Substitutions in a minibinder against a Burkholderiales thioesterase

The target was a thioesterase from Burkholderiales, or possibly one domain of it. The site combined an aromatic-rich helical surface (Y22, P23, Q24, F26, Y27 and H30), the preceding loop residue F21, and a strand from V57 to F63 that continued into a loop through M66.

Target sequence: MKFETRKQIRFHHCDPAGIVFYPQYFYLLHEAQEDFLAHIGHPEHTLIAAGLGVPIVDLKTEFLGMCRYGDEIDISLNLTRLGNASIGMHYEIHSYPRPTDKGQGLKLRANSVVVCSEIPNGKVLGIPDGLRQALMPYLETKSKEEP

Starting binder, a 66-residue design with three helices: SFYKEQEIYREVMREARRRGITSYRELKRRYVEALRRRPDLSEREKEQMIGNAESMFNMLIALAEN

Predicted structure:
């Protein structure tokens, strides 16, 4: 299953030419992670209050098109991996509304890894059972062939 | 942290504007070099940040030149 959240590109996201200056995409992706965790019943502020951090330890991004001031976008999120303590996340940013022909509203693809860690010491922790169960529906299927 | 990338990017872009530089190829070169010179970034952080920056600038170069 994929989670989606809608954002609007604001003035502060943009350089003087009115295009998003690239580090702002990373803040948008983190907002999408926060929205997702809230959607599945585990808001990040609640995890932090319980002593659990979900820091991003790796992020690899492919930029495919520009976003501009005033654009609406959908940020989609699904999971690529659930390890003992690690979560692989896949993001896409699409323009809203999505183009119907030629299909090229895709602006960005990214993969991140987060590692569940104890606050404040940074000790790696296993993903709590309740959180793992809530994440499972969003884990991608890895079938290579379909009947 | 994303804060370091934002700070470095803004510094490079401010200086580029003062010098009248508008080429995305030259902006890419300057930004990547600025990241490589940062003493407060680990080699892993530099690799990740440069990879992301090159992906973005390569997209901008392709759009501007075609």
């Amino acid at each position: 299953m994929k989670f989606e959240t809608r954002k609007q590109i604001r003035f502060h996201h943009c350089d003087p030419a009115g295009i998003v200056f690239y580090p702002q995409y990373f803040y948008l992706l983190h907002e999408a992670q926060e929205d997702f965790l809230a959607h599945i019943g585990h808001p990040e502020h609640t995890l932090i209050a319980a002593g659990l951090g979900v820091p991003i330890v790796d992020l690899k991004t492919e930029f495919l098109g520009m976003c501009r001031y005033g654009d609406e976008i959908d940020i989609s999120l699904n999971l690529t991996r659930l390890g003992n303590a690690s979560i692989g996340m896949h993001y896409e940013i699409h323009s809203y509304p999505r183009p119907t022909d030629k299909g090229q509203g895709l602006k960005l693809r990214a993969n991140s890894v987060v590692v569940c860690s104890e606050i404040p010491n940074g000790k790696v922790l296993g993903i709590p059972d309740g959180l793992r169960q809530a994440l499972m529906p969003y884990l991608e299927t890895k079938s290579k062939e379909e009947p | 942290s994303f804060y370091k990338e934002q700070e470095i990017y803004r510094e490079v872009m401010r200086e580029a504007r003062r010098r009248g530089i508008t080429s995305y190829r030259e902006l890419k070169r300057r930004y990547v070099e600025a990241l490589r010179r940062r003493p407060d970034l680990s080699e892993r952080e530099k690799e990740q940040m440069i990879g992301n920056a090159e992906s973005m600038f390569n997209m901008l170069i392709a759009l501007a030149e075609n």

All structures and binding effects reported here were computed, and none was measured. Each candidate was made from the current lead, initially the starting binder, and compared with it. Residues belong to the binder unless identified as the target's.

The first candidate was E5R/L60I. In helix 1, E5 hydrogen-bonded to target Y22 and lay against target F26, while L60 in helix 3 touched target M66. Predicted affinity fell, and no reliable binding geometry emerged. Either the charge reversal or the branching of isoleucine near the backbone may have been responsible.

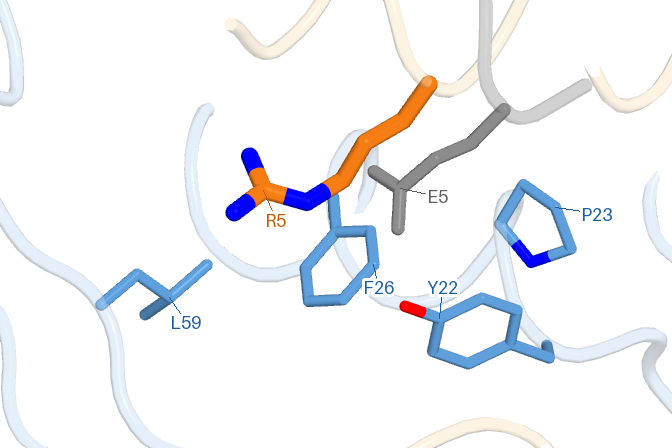
E5R beside target Y22, P23, F26 and L59, with the old side chain gray, the new one orange and target residues blue. In every panel, a dashed line is a polar contact in that particular model; only those that persist from model to model count as bonds in the text.

Q6N/Y9R/A53M/S55Y altered helices 1 and 3. Q6 contacted target F21 and Q24, Y9 covered target F21, Y22 and P23, A53 touched target Y22, and S55 hydrogen-bonded to the target strand's backbone. Predicted affinity dropped sharply, and the complex could not be modelled with confidence. Losing an aromatic ring and enlarging two small interface residues were both plausible causes.

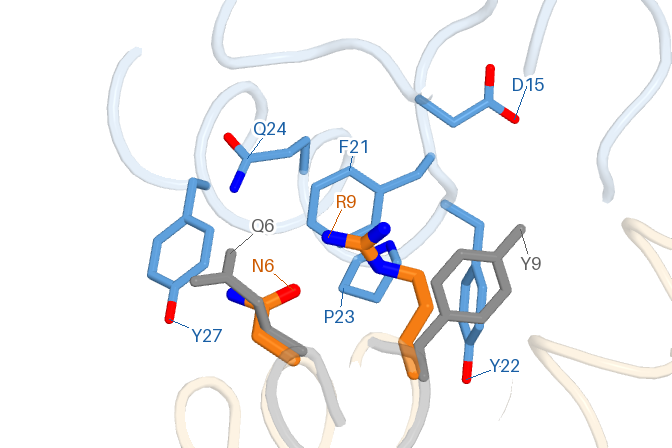
Y9R and Q6N, overlaid on the earlier pose, near target F21, Y22, P23 and Q24.

In Y9W/L60M, the residues facing target F21 to P23 and target M66 were exchanged for other hydrophobic ones. The result was lower predicted affinity and an uncertain pose. Shape may have mattered as well as hydrophobicity, although the two effects could not be separated.

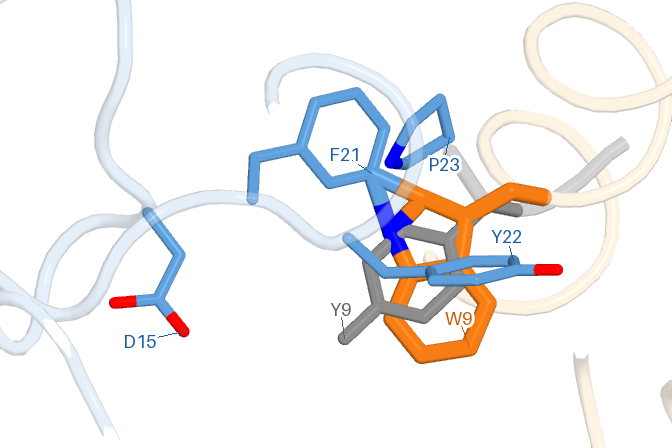
Y9W near target D15, F21, Y22 and P23.

E5K/L63E replaced the hydrogen-bond partner of target Y22 and a leucine resting on target M66. Predicted affinity declined, with no dependable pose. As a second basic residue at position 5, lysine raised the suspicion that positive charge was unsuitable there.

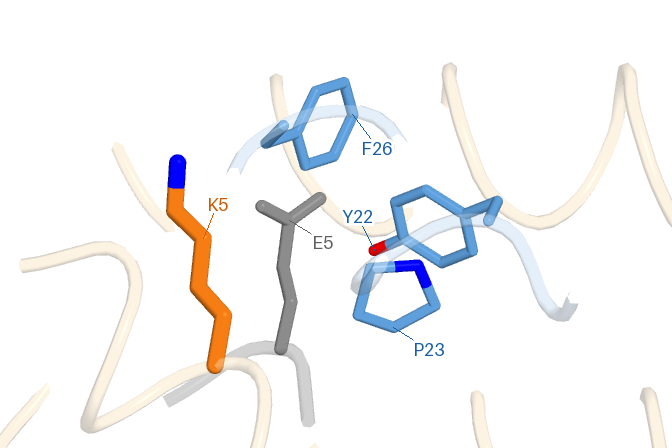
E5K beside target Y22, P23 and F26.

Next came Y3I/Y31I/R44Y/M59N. The Y3 backbone hydrogen-bonded to target Y27, and Y31 in helix 2 hydrogen-bonded to target Y22. R44 engaged the backbone of target V57 and formed a salt bridge with target D58, while M59 lay along target F63 to M66. This candidate lost predicted affinity and could not be placed reliably, perhaps because it gave up polar and hydrophobic anchors together.

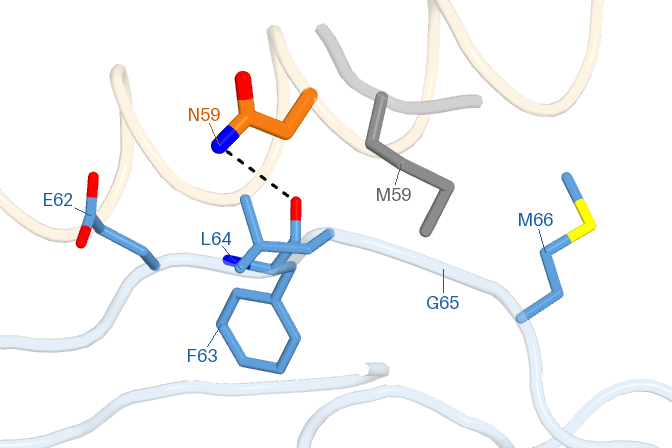
M59N alongside target E62 to M66.

F2Q/Q48M changed a phenylalanine lying against target F26, Y27 and L59, and a glutamine that touched target D58 and hydrogen-bonded to the backbone of target L59. Predicted affinity was essentially unchanged. Q2 stayed against both rings and hydrogen-bonded to the backbone of target F26, while M48 packed against target D58 and L59. Neither original side chain appeared indispensable, but the lead was retained.

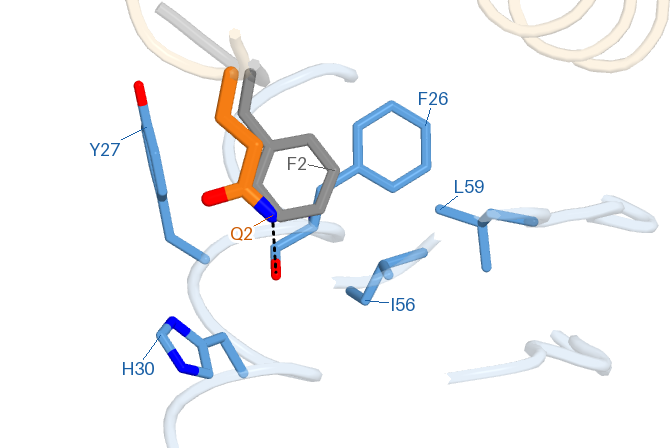
F2Q near target F26, Y27, H30, I56 and L59.

Y3Q/L63E involved the backbone hydrogen bond to target Y27 and the leucine contact with target M66. Predicted affinity held about level, and the lead stayed. Q3 kept the bond, which needed no particular side chain, and E63 made no lasting contact. This tolerance of L63E implicated E5K in the earlier decline.

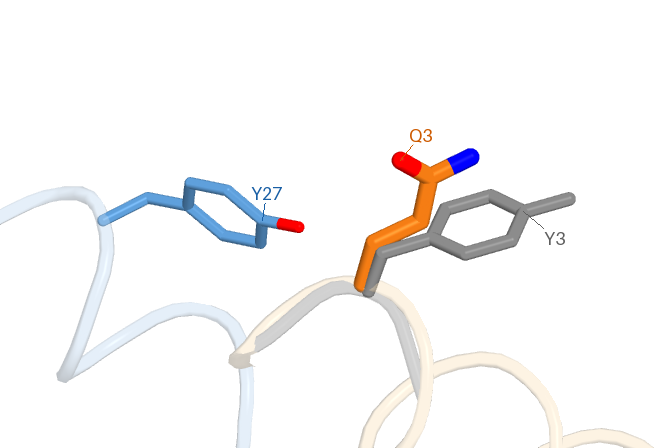
Y3Q beside target Y27.

R10K/A53K placed lysines where arginine had touched target F21 and alanine had touched target Y22. A steep fall in predicted affinity followed, without a trustworthy pose. R10K was conservative, so a long, charged residue crowding target Y22 from position 53 was the likelier cause.

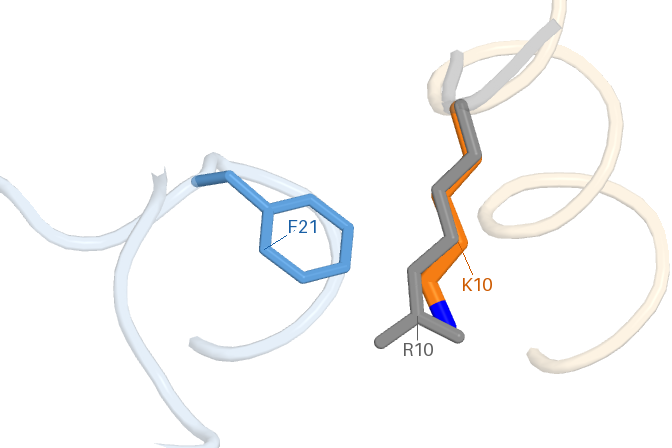
R10K, overlaid on the earlier pose, beside target F21.

In Q6E/M56A, the glutamine had packed against target F21 and hydrogen-bonded to target Q24, and the methionine had contacted target Y22 and F63. Predicted affinity rose substantially, and this candidate became the current lead. E6 kept its contacts and also packed against and hydrogen-bonded to target Y27, whose hydroxyl is a good donor for a carboxylate. A56 still reached both rings, perhaps with less crowding. Either substitution could have driven the gain, which came despite Q48 losing target D58 and N52 and S55 each losing a hydrogen bond to target T61.

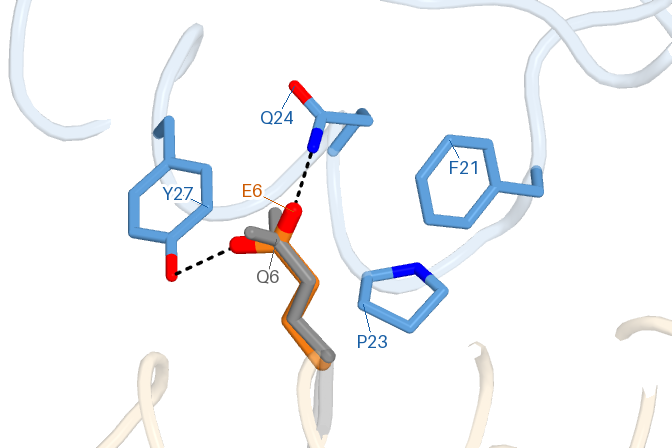
Q6E among target F21, P23, Q24 and Y27.

Q48M/A53G followed, at a stage when Q48 only grazed target L59 and A53 rested on target Y22. Predicted affinity increased, and both substitutions were carried forward. M48 packed against target D58 and L59, while G53 made little contact with target Y22. N52 regained its bond to target T61 and added one to the backbone of target L59, suggesting that helix 3 had settled better against the strand.

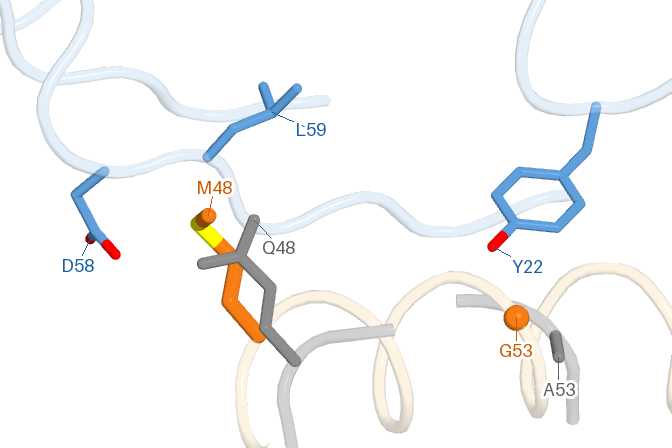
Q48M and A53G with target Y22, D58 and L59.

E5V/N52E replaced E5, still against target Y22 and F26, and the asparagine that touched target F26 and hydrogen-bonded to target L59 and T61. Predicted affinity fell markedly, and no convincing complex was obtained. Glutamate cannot donate hydrogen bonds as an amide does, which may have disrupted pairing with the strand, though valine could also have contributed.

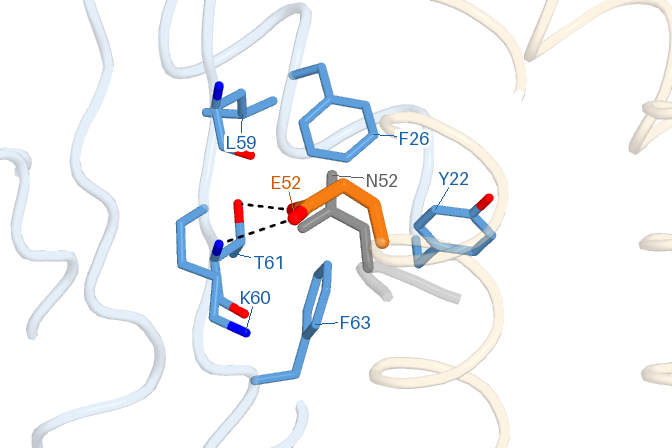
N52E near target Y22, F26 and the strand residues L59, K60, T61 and F63.

The next candidate was F2K/R10K/K28R/E47R. F2 then contacted target F26, Y27, I56 and L59, R10 touched target F21, and K28 and E47 had no persistent target contacts. A rise in predicted affinity made this the current lead. K2 lay against target Y27 and hydrogen-bonded to target H30, K10 kept target F21, and R28 and R47 made no stable contacts. Y3 gained packing and a hydrogen bond with target F26, while E5 shifted from target Y22 to P23. The rearranged N-terminus may have helped, but no substitution was isolated.

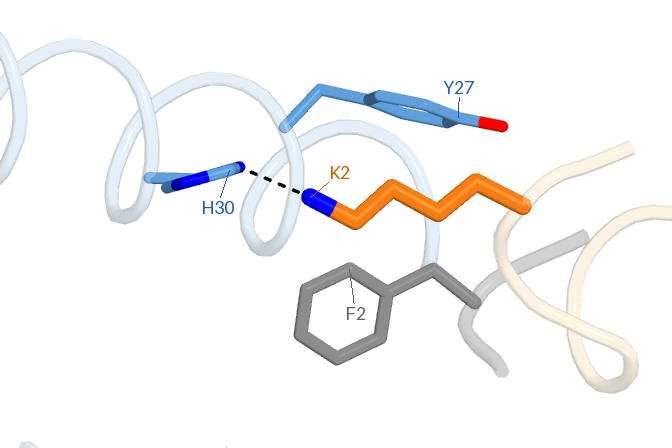
F2K beside target Y27 and H30, with the old binder overlaid on the new pose.

Y3K/N52Y removed the tyrosine now lying against target F26 and Y27, along with the asparagine bonded to the target strand. Predicted affinity was much lower, and the pose was unresolved. A bulky ring probably could not reproduce the short-range bonds of N52, and the loss of Y3 packing may have added to the cost.

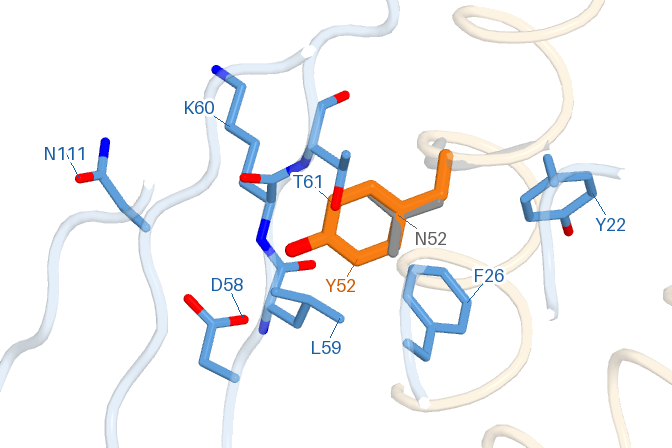
N52Y, overlaid on the earlier pose, near target Y22, F26 and D58 to T61.

K10R/A56V restored arginine beside target F21 and enlarged the alanine facing target Y22 and F63. Predicted affinity fell a long way. Both residues kept their partners, and packing on target P23 merely passed from E5 to E6, so the contacts did not explain the drop. Since earlier leads had carried R10, the suspicion fell on valine, which is branched and less suited to a helix.

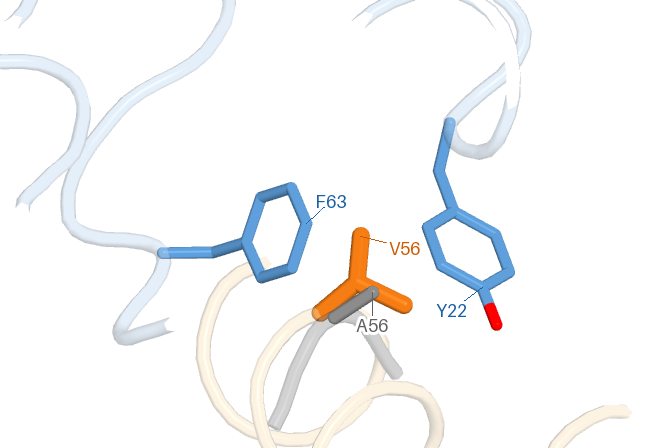
A56V beside target Y22 and F63.

E5F/N52W put aromatic rings in place of E5, which touched target P23 and F26, and the strand-bonding N52. The loss of predicted affinity was large, and the binder had no well-defined placement. Tryptophan probably fitted poorly in the space suited to asparagine, although position 5 had again changed too.

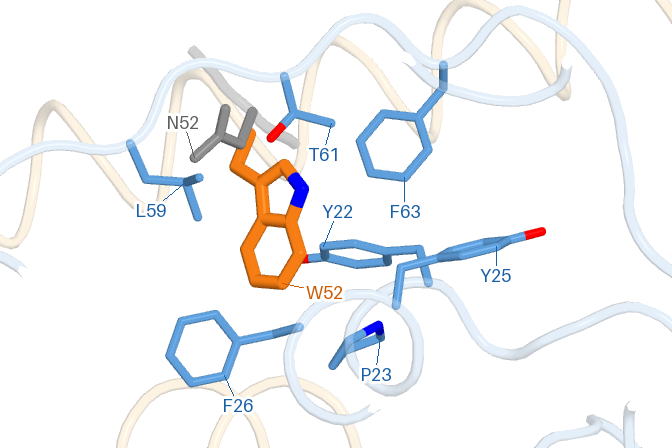
N52W near target Y22, F26, L59, T61 and F63.

K2H/Y9V exchanged the lysine contacting target Y27 and H30 and the tyrosine covering target F21 to P23. Predicted affinity decreased sharply. H2 contacted target F26 and Y27 but not H30, and Y3 lost its hold on target F26. V9 reached the same residues as tyrosine, but presumably buried less of their surface.

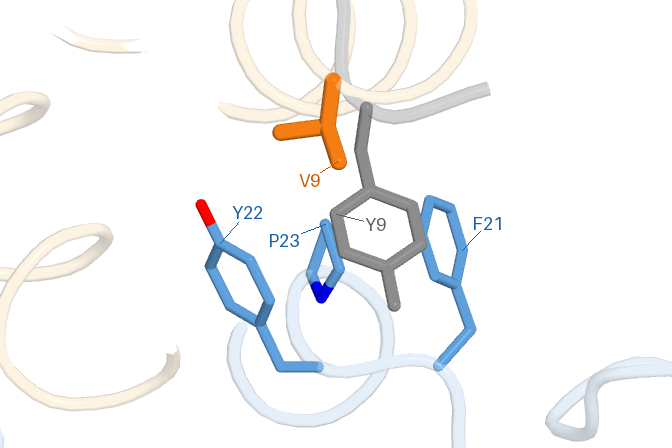
Y9V against target F21, Y22 and P23.

K2S/Y3I altered the N-terminal pair that together engaged target F26, Y27 and H30. Predicted affinity went down. S2 touched only target F26, and I3 scarcely reached target Y27. The shorter side chains apparently could not replace the hydrogen bonds and aromatic packing of the pair.

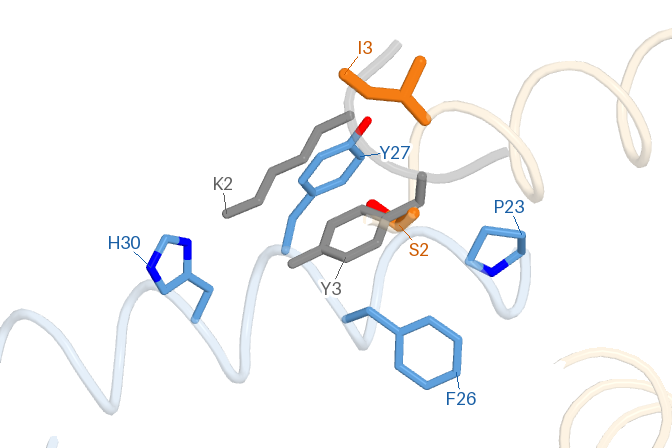
Y3I and K2S near target P23, F26, Y27 and H30.

E5Y/K10D changed the helix 1 residues resting on target P23 and F26 and on target F21. Predicted affinity dropped steeply, leaving no credible pose. Tyrosine may have crowded the target helix, and aspartate lacks the long aliphatic stem that lysine or arginine can lay against a ring.

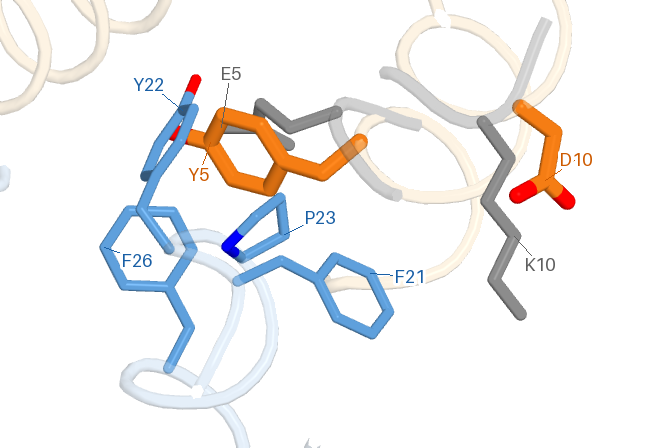
E5Y and K10D, overlaid on the earlier pose, near target F21, Y22, P23 and F26.

The best design overall was the lead obtained with F2K/R10K/K28R/E47R, which also carried Q6E/M56A and Q48M/A53G. Its interface was modelled with confidence, and its predicted affinity was far above that of the starting binder.

Final sequence: SKYKEEEIYKEVMREARRRGITSYRELRRRYVEALRRRPDLSEREKRMMIGNGESAFNMLIALAEN

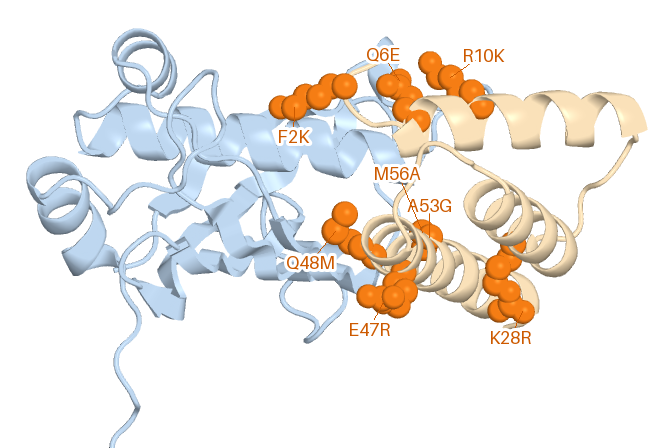
The final complex, with the target pale blue, the binder pale orange and side chains that differ from the start as orange spheres.

On the target's helical surface, the predictions favored Y9 over target F21 to P23, E6 hydrogen-bonded to target Q24 and Y27, and a long basic residue at position 10 against target F21. K2 and Y3 suited the edge formed by target F26, Y27 and H30, and Y31 was retained against target Y22. Along the target strand, they favored R44 at target D58, methionine at position 48, and the compact polar residues N52 and S55 for bonding to the backbone. Glycine at position 53 and alanine at position 56 suited the space beside target Y22, while hydrophobic M59 and L60 met the target loop around M66, where L63 appeared dispensable.

The predictions argued against long side chains at position 53, anything larger than alanine at position 56, and replacing E5, Y9 or N52, since every candidate that replaced one of these lost predicted affinity. Because substitutions were always made in combination, these preferences for individual positions remained inferences.